The target is an iron-sulfur cluster biosynthesis family protein from Amphibacillus, possibly a single domain of it.

Target sequence: MKLIIDSQATARLKSYQTEAKPYLLLYFDSSGCQCTVTGTPTLRFTAKVEKSYHIVEQANFCVYISDFDQMFFEDVVELKDLAYGFKLTSPSGLLNPMIPNQHLLNENEKVVKANEKI

Starting minibinder: SKNFYREMRKVFKKIKKIKSWEEIIDILMKFLKNESEEIRELFEKIFKEFRKNGKSRASLLYFFYKIMLKYENKSEEEIIEELREILEQLQ

Structure prediction before any mutation:
Amino acid sequence: MKLIIDSQATARLKSYQTEAKPYLLLYFDSSGCQCTVTGTPTLRFTAKVEKSYHIVEQANFCVYISDFDQMFFEDVVELKDLAYGFKLTSPSGLLNPMIPNQHLLNENEKVVKANEKI
Amino acid sequence: SKNFYREMRKVFKKIKKIKSWEEIIDILMKFLKNESEEIRELFEKIFKEFRKNGKSRASLLYFFYKIMLKYENKSEEEIIEELREILEQLQ
Repeated sequence: MKLIIDSQATARLKSYQTEAKPYLLLYFDSSGCQCTVTGTPTLRFTAKVEKSYHIVEQANFCVYISDFDQMFFEDVVELKDLAYGFKLTSPSGLLNPMIPNQHLLNENEKVVKANEKI
Repeated sequence: SKNFYREMRKVFKKIKKIKSWEEIIDILMKFLKNESEEIRELFEKIFKEFRKNGKSRASLLYFFYKIMLKYENKSEEEIIEELREILEQLQ
């Protein structure tokens, strides 16, 4: 599996990268869904690399994906720079139209209450 | 289960090479061939709504895997109710 990152996206990601969270994680975000069965492909910085993670080939960053999440992605994925975020695409089409800059900033956030089951 | 994981992993590798949403939906519907007509209709409507809403193929496969795991531990009536709720949210 390979992640292609354009030169402008590479430069902006390096400006967000920190010593505390130096690794990139490609994953499915299901936090926006009440039912937890729908998810959106996305990317973030992380401090932790699990033993079960696979290496995603990338020239400028150490990129990882869980064994589970890898099952749903194509072998090549591309990240492109946008004015207010990043666009994630694959050969079959659009994966994420805009990953917000907030996802890629290594800032401490307040704990957000998980979606409650009704 | 381990068998469901291994089977789905093989199927999803094949789907990665397919361009057509119709072909992908046909493949997924084959896993539902022994399900009731109501369940099959709900899944087919949901798959079409994913496409209509501009969801990725990756999100479709993620949905299918996760919902089929829930199916193993729930009654048919519970699954029908859940599928109706999901369809309603997508529409």

All structures and binding effects described here are inferred by computation, not observed in experiments.

The first mutant changes Arg9 to Tyr and Phe12 to Trp in helix 1 of the starting binder, which serves as the parent. Arg9 forms a salt bridge with target Asp67 and rests against Met71, while Phe12 lies on target Met71 and Phe72. Predicted binding deteriorates sharply after these mutations. Trp12 keeps those neighbors, reaches Phe73 and hydrogen-bonds to the Met71 backbone, but Tyr9 has no lasting contact. Binder Tyr5 also loses its hydrogen bond to Asp67. Removing the charge opposite that aspartate is a plausible cause, though the larger ring at 12 may contribute.

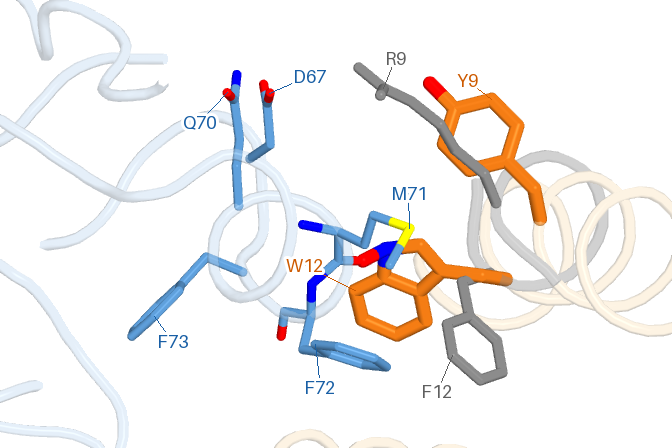
Arg9 to Tyr and Phe12 to Trp beside target Asp67, Met71, Phe72 and Phe73, with old side chains in gray, new ones in orange and target residues in blue. These views use one predicted model apiece and draw its polar contacts as dashes; the discussion ignores those that don't recur across predictions.

The next mutant combines Arg9 to Gln, at the Asp67 salt bridge, with Tyr65 to Asn in helix 4, where the ring covers target Phe68, Met71 and Phe72. It is classified as affinity-reducing in the prediction. Gln9 does not engage the target, Asn65 no longer reaches Met71, and binder Tyr5 and Lys16 lose their hydrogen bonds to Asp67 and the Phe73 backbone. Either the missing charge or the small polar residue on a hydrophobic patch could be responsible.

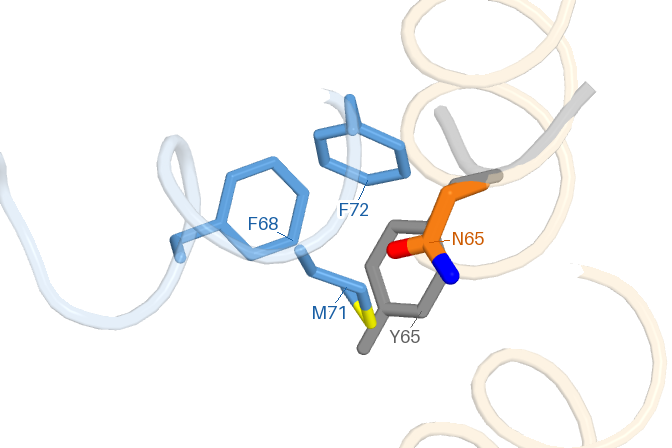
Tyr65 to Asn with target Phe68, Met71 and Phe72.

Binder Lys66, in helix 4, lies against target Val37 and Phe68. Lys66 to Glu, when placed in the parent, shifts predicted binding unfavorably. Glu66 retains Val37 but not Phe68, and binder Lys16 leaves target Glu74. Glutamate probably offers too little hydrocarbon for this surface, and its charge may suit the acidic stretch around target Asp67 poorly.

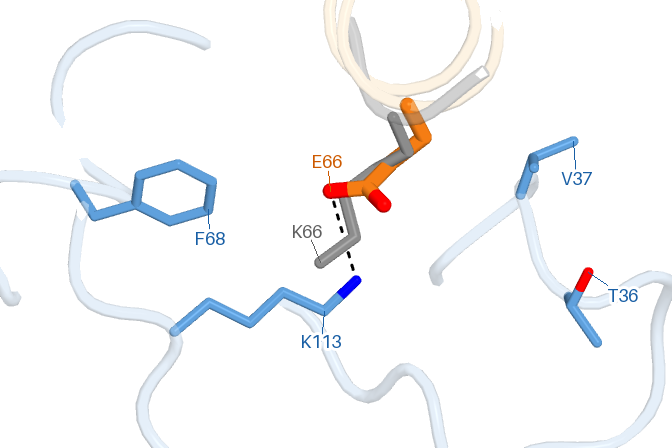
Lys66 to Glu with target Thr36, Val37, Phe68 and Lys113.

Arg57 to Asn and Tyr62 to Lys both fall in binder helix 4. Arg57 touches target Ser92, and Tyr62 spreads across Phe28, Val37, Thr38, Gly39 and Phe72. Together the mutations greatly lower predicted affinity. The mutant cannot be placed reliably on the target, so its contacts are unknown. Trading a central aromatic ring for a charge seems the likelier problem, but the two effects are not separated.

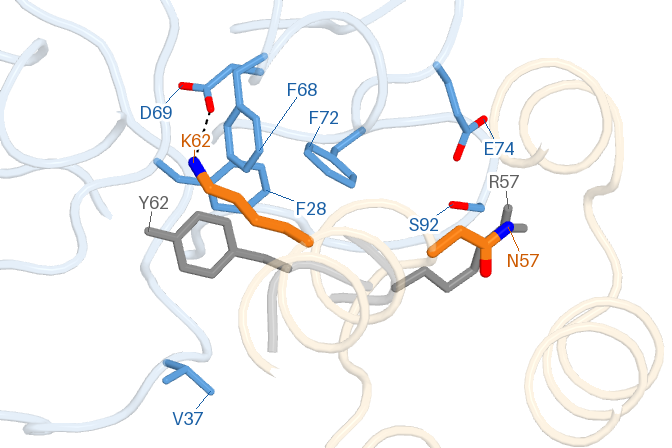
Arg57 to Asn and Tyr62 to Lys with target Phe28, Val37, Phe68, Phe72 and Ser92.

Another mutant pairs Arg57 to Gly, beside target Ser92, with Phe63 to His, where the helix 4 ring leans on target Val37. Predicted binding goes down steeply, and no dependable arrangement of the complex emerges. Glycine could loosen the start of the helix, and histidine is a more polar partner for valine. Either might matter.

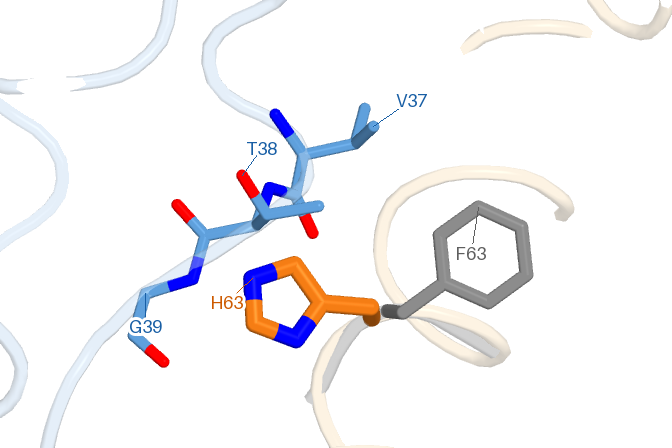
Phe63 to His, superposed on the parent's pose, with target Val37, Thr38 and Gly39.

Phe63 to Met alters only the binder ring that meets target Val37. For this mutant, the interface is predicted to bind about as well as the parent's. Met63 holds Val37 and adds Thr38, while binder Tyr5 lets go of Asp67 and Met71. A flexible hydrophobic side chain appears to be an adequate substitute in this parent.

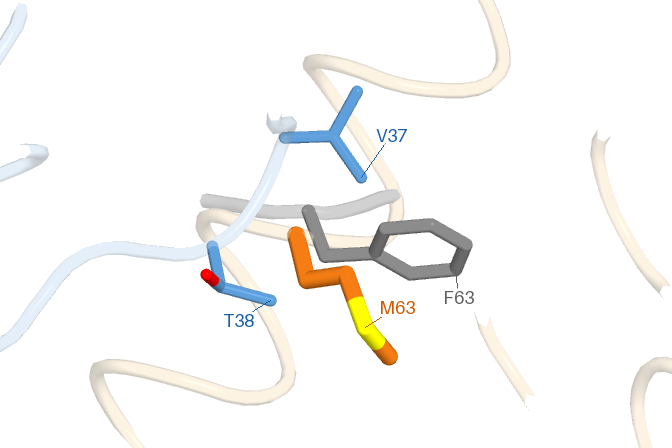
Phe63 to Met with target Val37 and Thr38.

Next come Tyr5 to Asn in helix 1 and Ala58 to Leu in helix 4. Tyr5 hydrogen-bonds to target Asp67 and touches Met71, and Ala58 sits against target Phe28. Modelled binding deteriorates greatly. Leu58 extends to Phe72 and Leu95, and binder Lys19 and Ile86 pick up target Ser92 and Cys35. However, Asn5 makes no sustained contact and binder Arg57 leaves Ser92. Asparagine may be too short to stand in for tyrosine, or leucine may crowd the interface despite touching more of it.

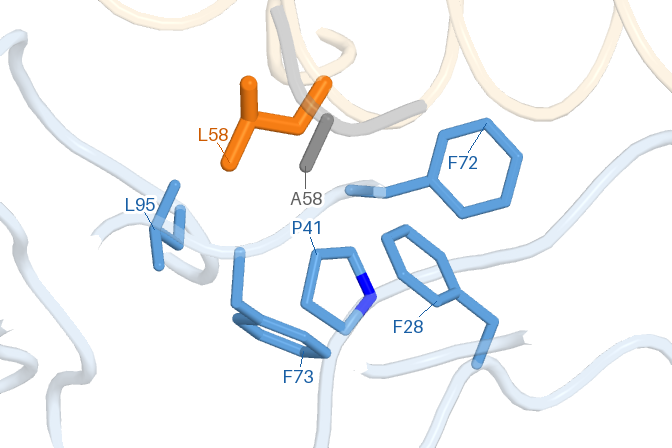
Ala58 to Leu with target Phe28, Pro41, Phe72, Phe73 and Leu95.

Phe12 to Tyr and Ala58 to Arg change the binder residues facing target Met71 and Phe72 in one case and Phe28 in the other. The computed classification is strongly affinity-reducing, and the binding geometry is left uncertain. Both mutations bring polar groups to hydrophobic surfaces, and arginine also needs far more room than alanine, so either could disturb the fit.

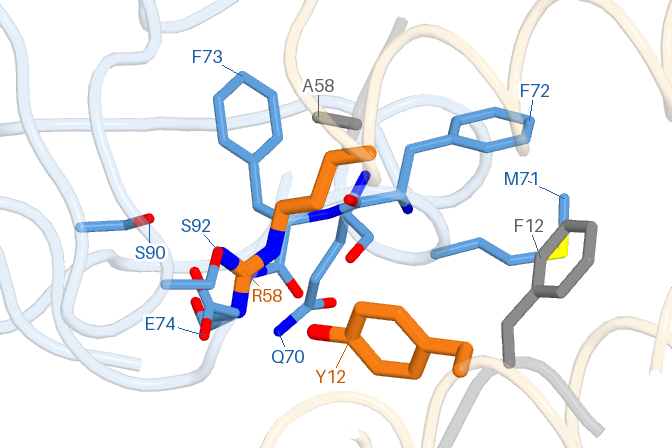
Phe12 to Tyr and Ala58 to Arg, superposed on the parent's pose, near target Met71, Phe72, Phe73, Glu74 and Ser92.

In binder helix 1, Met8 only grazes target Met71, whereas Phe12 sits firmly on Met71 and Phe72. Met8 to Lys with Phe12 to Met leaves predicted binding roughly where it was. Lys8 stays clear of the target, and Met12 preserves the contacts of the ring it replaces. Binder Tyr5 loses Asp67 and Met71, while Lys19 and Ile86 gain Ser92 and Cys35. Position 12 seems to need a fitting hydrophobic group, not necessarily an aromatic one.

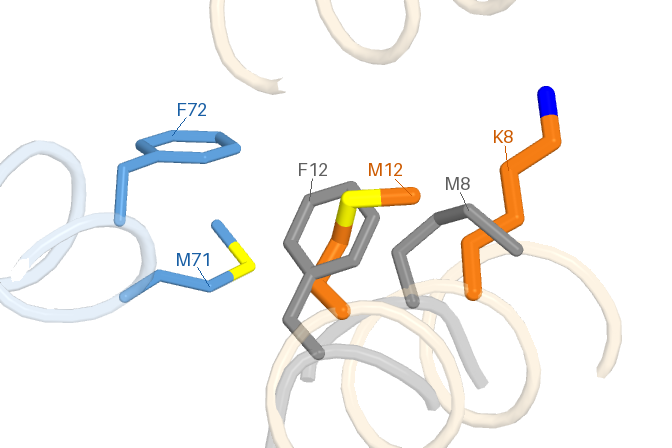
Met8 to Lys and Phe12 to Met with target Met71 and Phe72.

Arg57 to Phe and Lys70 to Arg both lie in binder helix 4. Arg57 touches target Ser92, and Lys70 brushes the target loop at Cys35, Thr36 and Val37. This pair raises predicted affinity, and the mutant becomes the parent. Phe57 stays against Ser92 and adds a hydrogen bond to it through its own backbone, while Arg70 hydrogen-bonds to Thr36 and rests on Val37. In the binder loop, Gly54 and Ser56 form backbone-to-backbone hydrogen bonds with target Leu94, and Ser56 meets Gly93. Some contacts go: binder Lys16 with Glu74, Ala58 with Phe28, and Ser59 with the Gly39 backbone. The gain may come from pairing with the target strand and from arginine's longer reach, but neither mutation is tested alone.

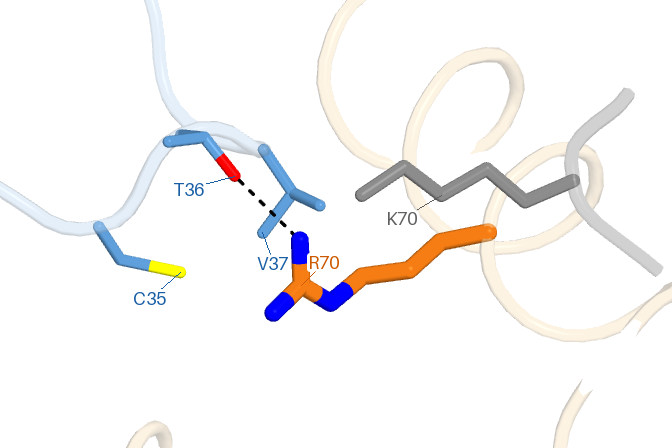
Lys70 to Arg with target Cys35, Thr36 and Val37.

Ala58 to Gly removes a binder methyl group that now rests on target Phe73. Predicted binding goes down sharply. Gly58 merely skims Phe28 and Phe72, and binder Leu61 settles against Phe72. Binder Lys16 exchanges its hydrogen bonds to the Gln70 and Phe73 backbones for a salt bridge with Asp75. This single mutation suggests that the methyl fills a snug space, steadies helix 4, or both.

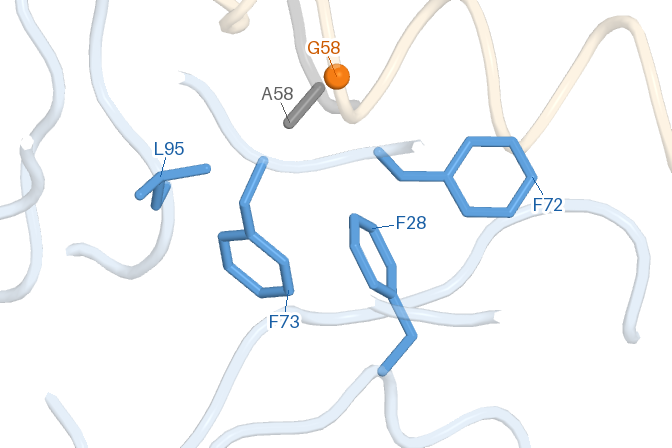
Ala58 to Gly with target Phe28, Phe72, Phe73 and Leu95.

Lys10 to Glu changes a helix 1 residue with no persistent target contact, and it comes with Phe63 to Met, opposite target Val37. This mutant is predicted to bind much worse than the parent. Glu10 also stays off the target, Met63 touches Val37 and Thr38, and binder Ile86 gains Val37. These contacts do not explain the drop. The charge reversal may matter, or methionine may suit this parent less than it did the starting design.

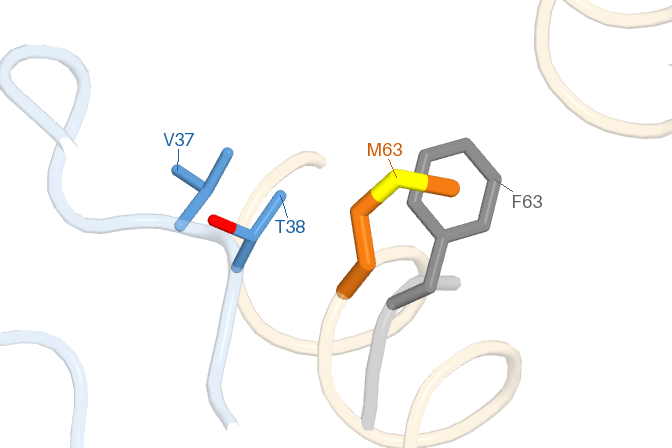
Phe63 to Met with target Val37 and Thr38.

Ala58 to Val and Leu61 to Phe enlarge neighboring residues of binder helix 4. Ala58 contacts target Phe73, and Leu61 only just reaches Phe72. Predicted binding deteriorates severely, with no trustworthy placement on the target. The added bulk may overfill the space, and branched valine is also less suited to a helix than alanine.

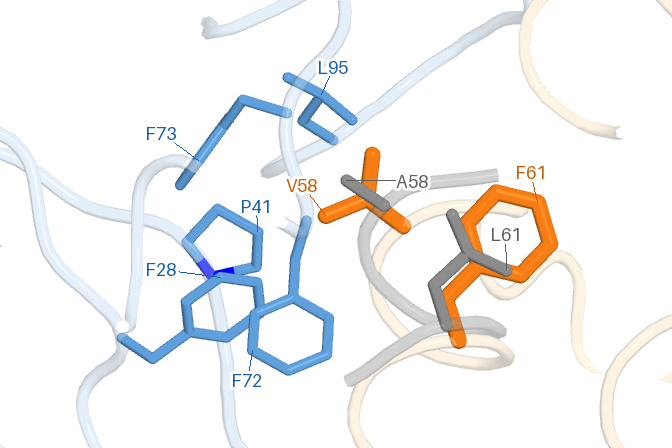
Ala58 to Val and Leu61 to Phe with target Phe28, Pro41, Phe72, Phe73 and Leu95.

The next mutant carries Ser56 to Thr and Ile67 to Glu. Ser56, in the binder loop, touches target Gly93 and Leu95 and pairs its backbone with Leu94, while Ile67, in helix 4, lies on target Val37. The prediction classes it as strongly affinity-reducing and yields no settled complex. Glutamate would put a charge against valine, and threonine's extra methyl could disturb the strand pairing. Their shares of the loss are unknown.

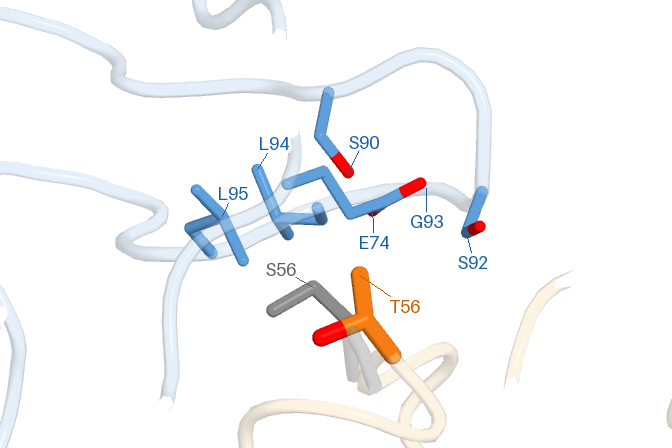
Ser56 to Thr with target Glu74, Ser90, Ser92, Gly93, Leu94 and Leu95.

Arg9 to Lys changes the helix 1 residue that pairs with target Asp67 and touches Met71. Placed in the parent, it shifts predicted binding favorably and is carried forward. Lys9 keeps both interactions, unlike the uncharged tyrosine and glutamine tried earlier. That supports a role for positive charge here, although the contacts do not show why lysine is preferred to arginine.

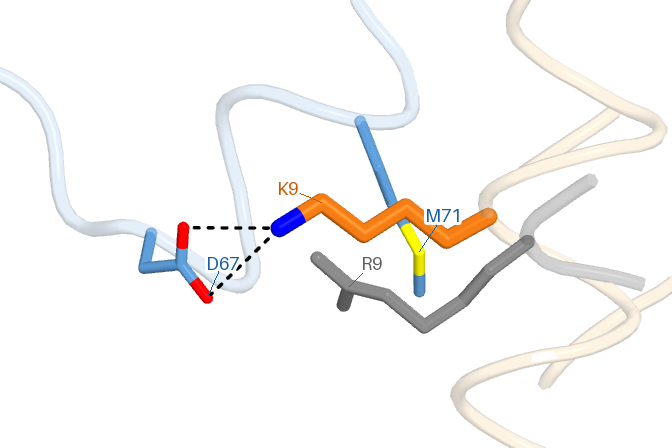
Arg9 to Lys with target Asp67 and Met71.

Phe63 to Met is now made alone in this parent, where the ring still meets target Val37. It lowers predicted affinity substantially. Met63 touches Thr38 instead of Val37, which binder Ile86 picks up, and binder Ser56 loses hydrogen bonds to target Glu74, Ser90 and Ser92. Since the starting design tolerates the same mutation, its effect evidently depends on context. The ring may help hold the arrangement in which the binder loop meets the target strand.

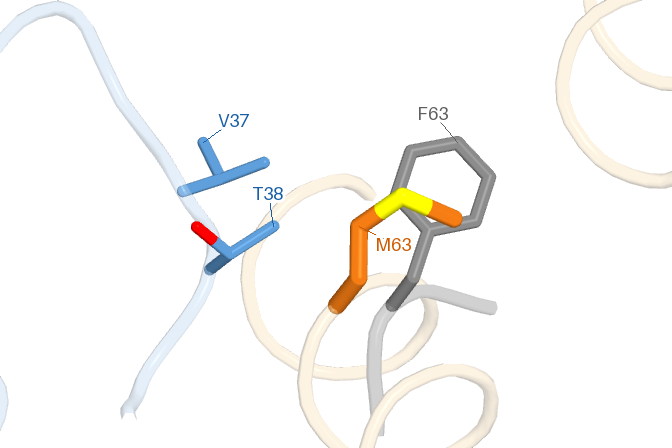
Phe63 to Met with target Val37 and Thr38.

The best design overall carries Arg9 to Lys, Arg57 to Phe and Lys70 to Arg. It is predicted to bind better than the starting design, with a confidently modelled interface.

Final sequence: SKNFYREMKKVFKKIKKIKSWEEIIDILMKFLKNESEEIRELFEKIFKEFRKNGKSFASLLYFFYKIMLRYENKSEEEIIEELREILEQLQ

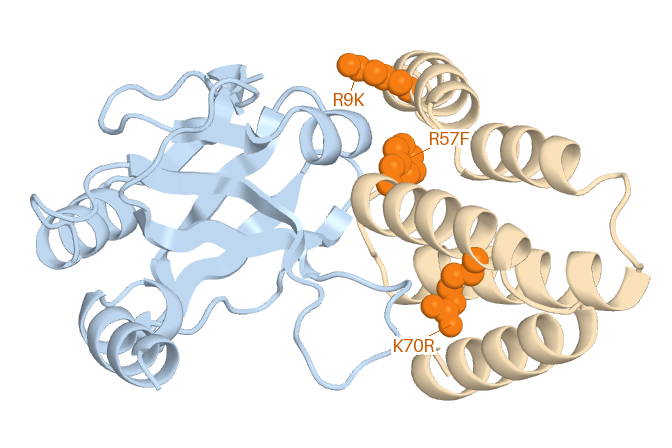
The whole final complex, with the target in pale blue, the binder in pale orange and side chains that differ from the start as orange spheres.

For this target, the predictions favor hydrophobic cover over Phe28, Phe68, Met71 and Phe72, supplied by binder Phe12, Tyr62 and Tyr65, with methionine apparently tolerated at 12. Binder position 58, against target Phe73, does best as alanine: glycine is unfavorable, as is every mutant with a larger residue there, although those all carry a second mutation. Target Val37 is best met by binder Phe63, Ile67 and the long side chains of Lys66 and Arg70.

Around this core, the favored polar contacts are a positive residue at binder position 9, preferably lysine, and Tyr5 facing target Asp67, along with binder Lys16 at the backbone of target Gln70, Met71 and Phe73. Binder Arg70 bonds to target Thr36, and binder Gly54, Ser56 and Phe57 secure the segment from Ser90 to Leu95, largely through hydrogen bonds. The predictions argue against glutamate at 66 and, less directly, against losing the charge at 9 or putting polar or charged replacements at 62, 63, 65 and 67. They also caution against assuming that a mutation tolerated in one parent, such as Phe63 to Met, will be tolerated in the next.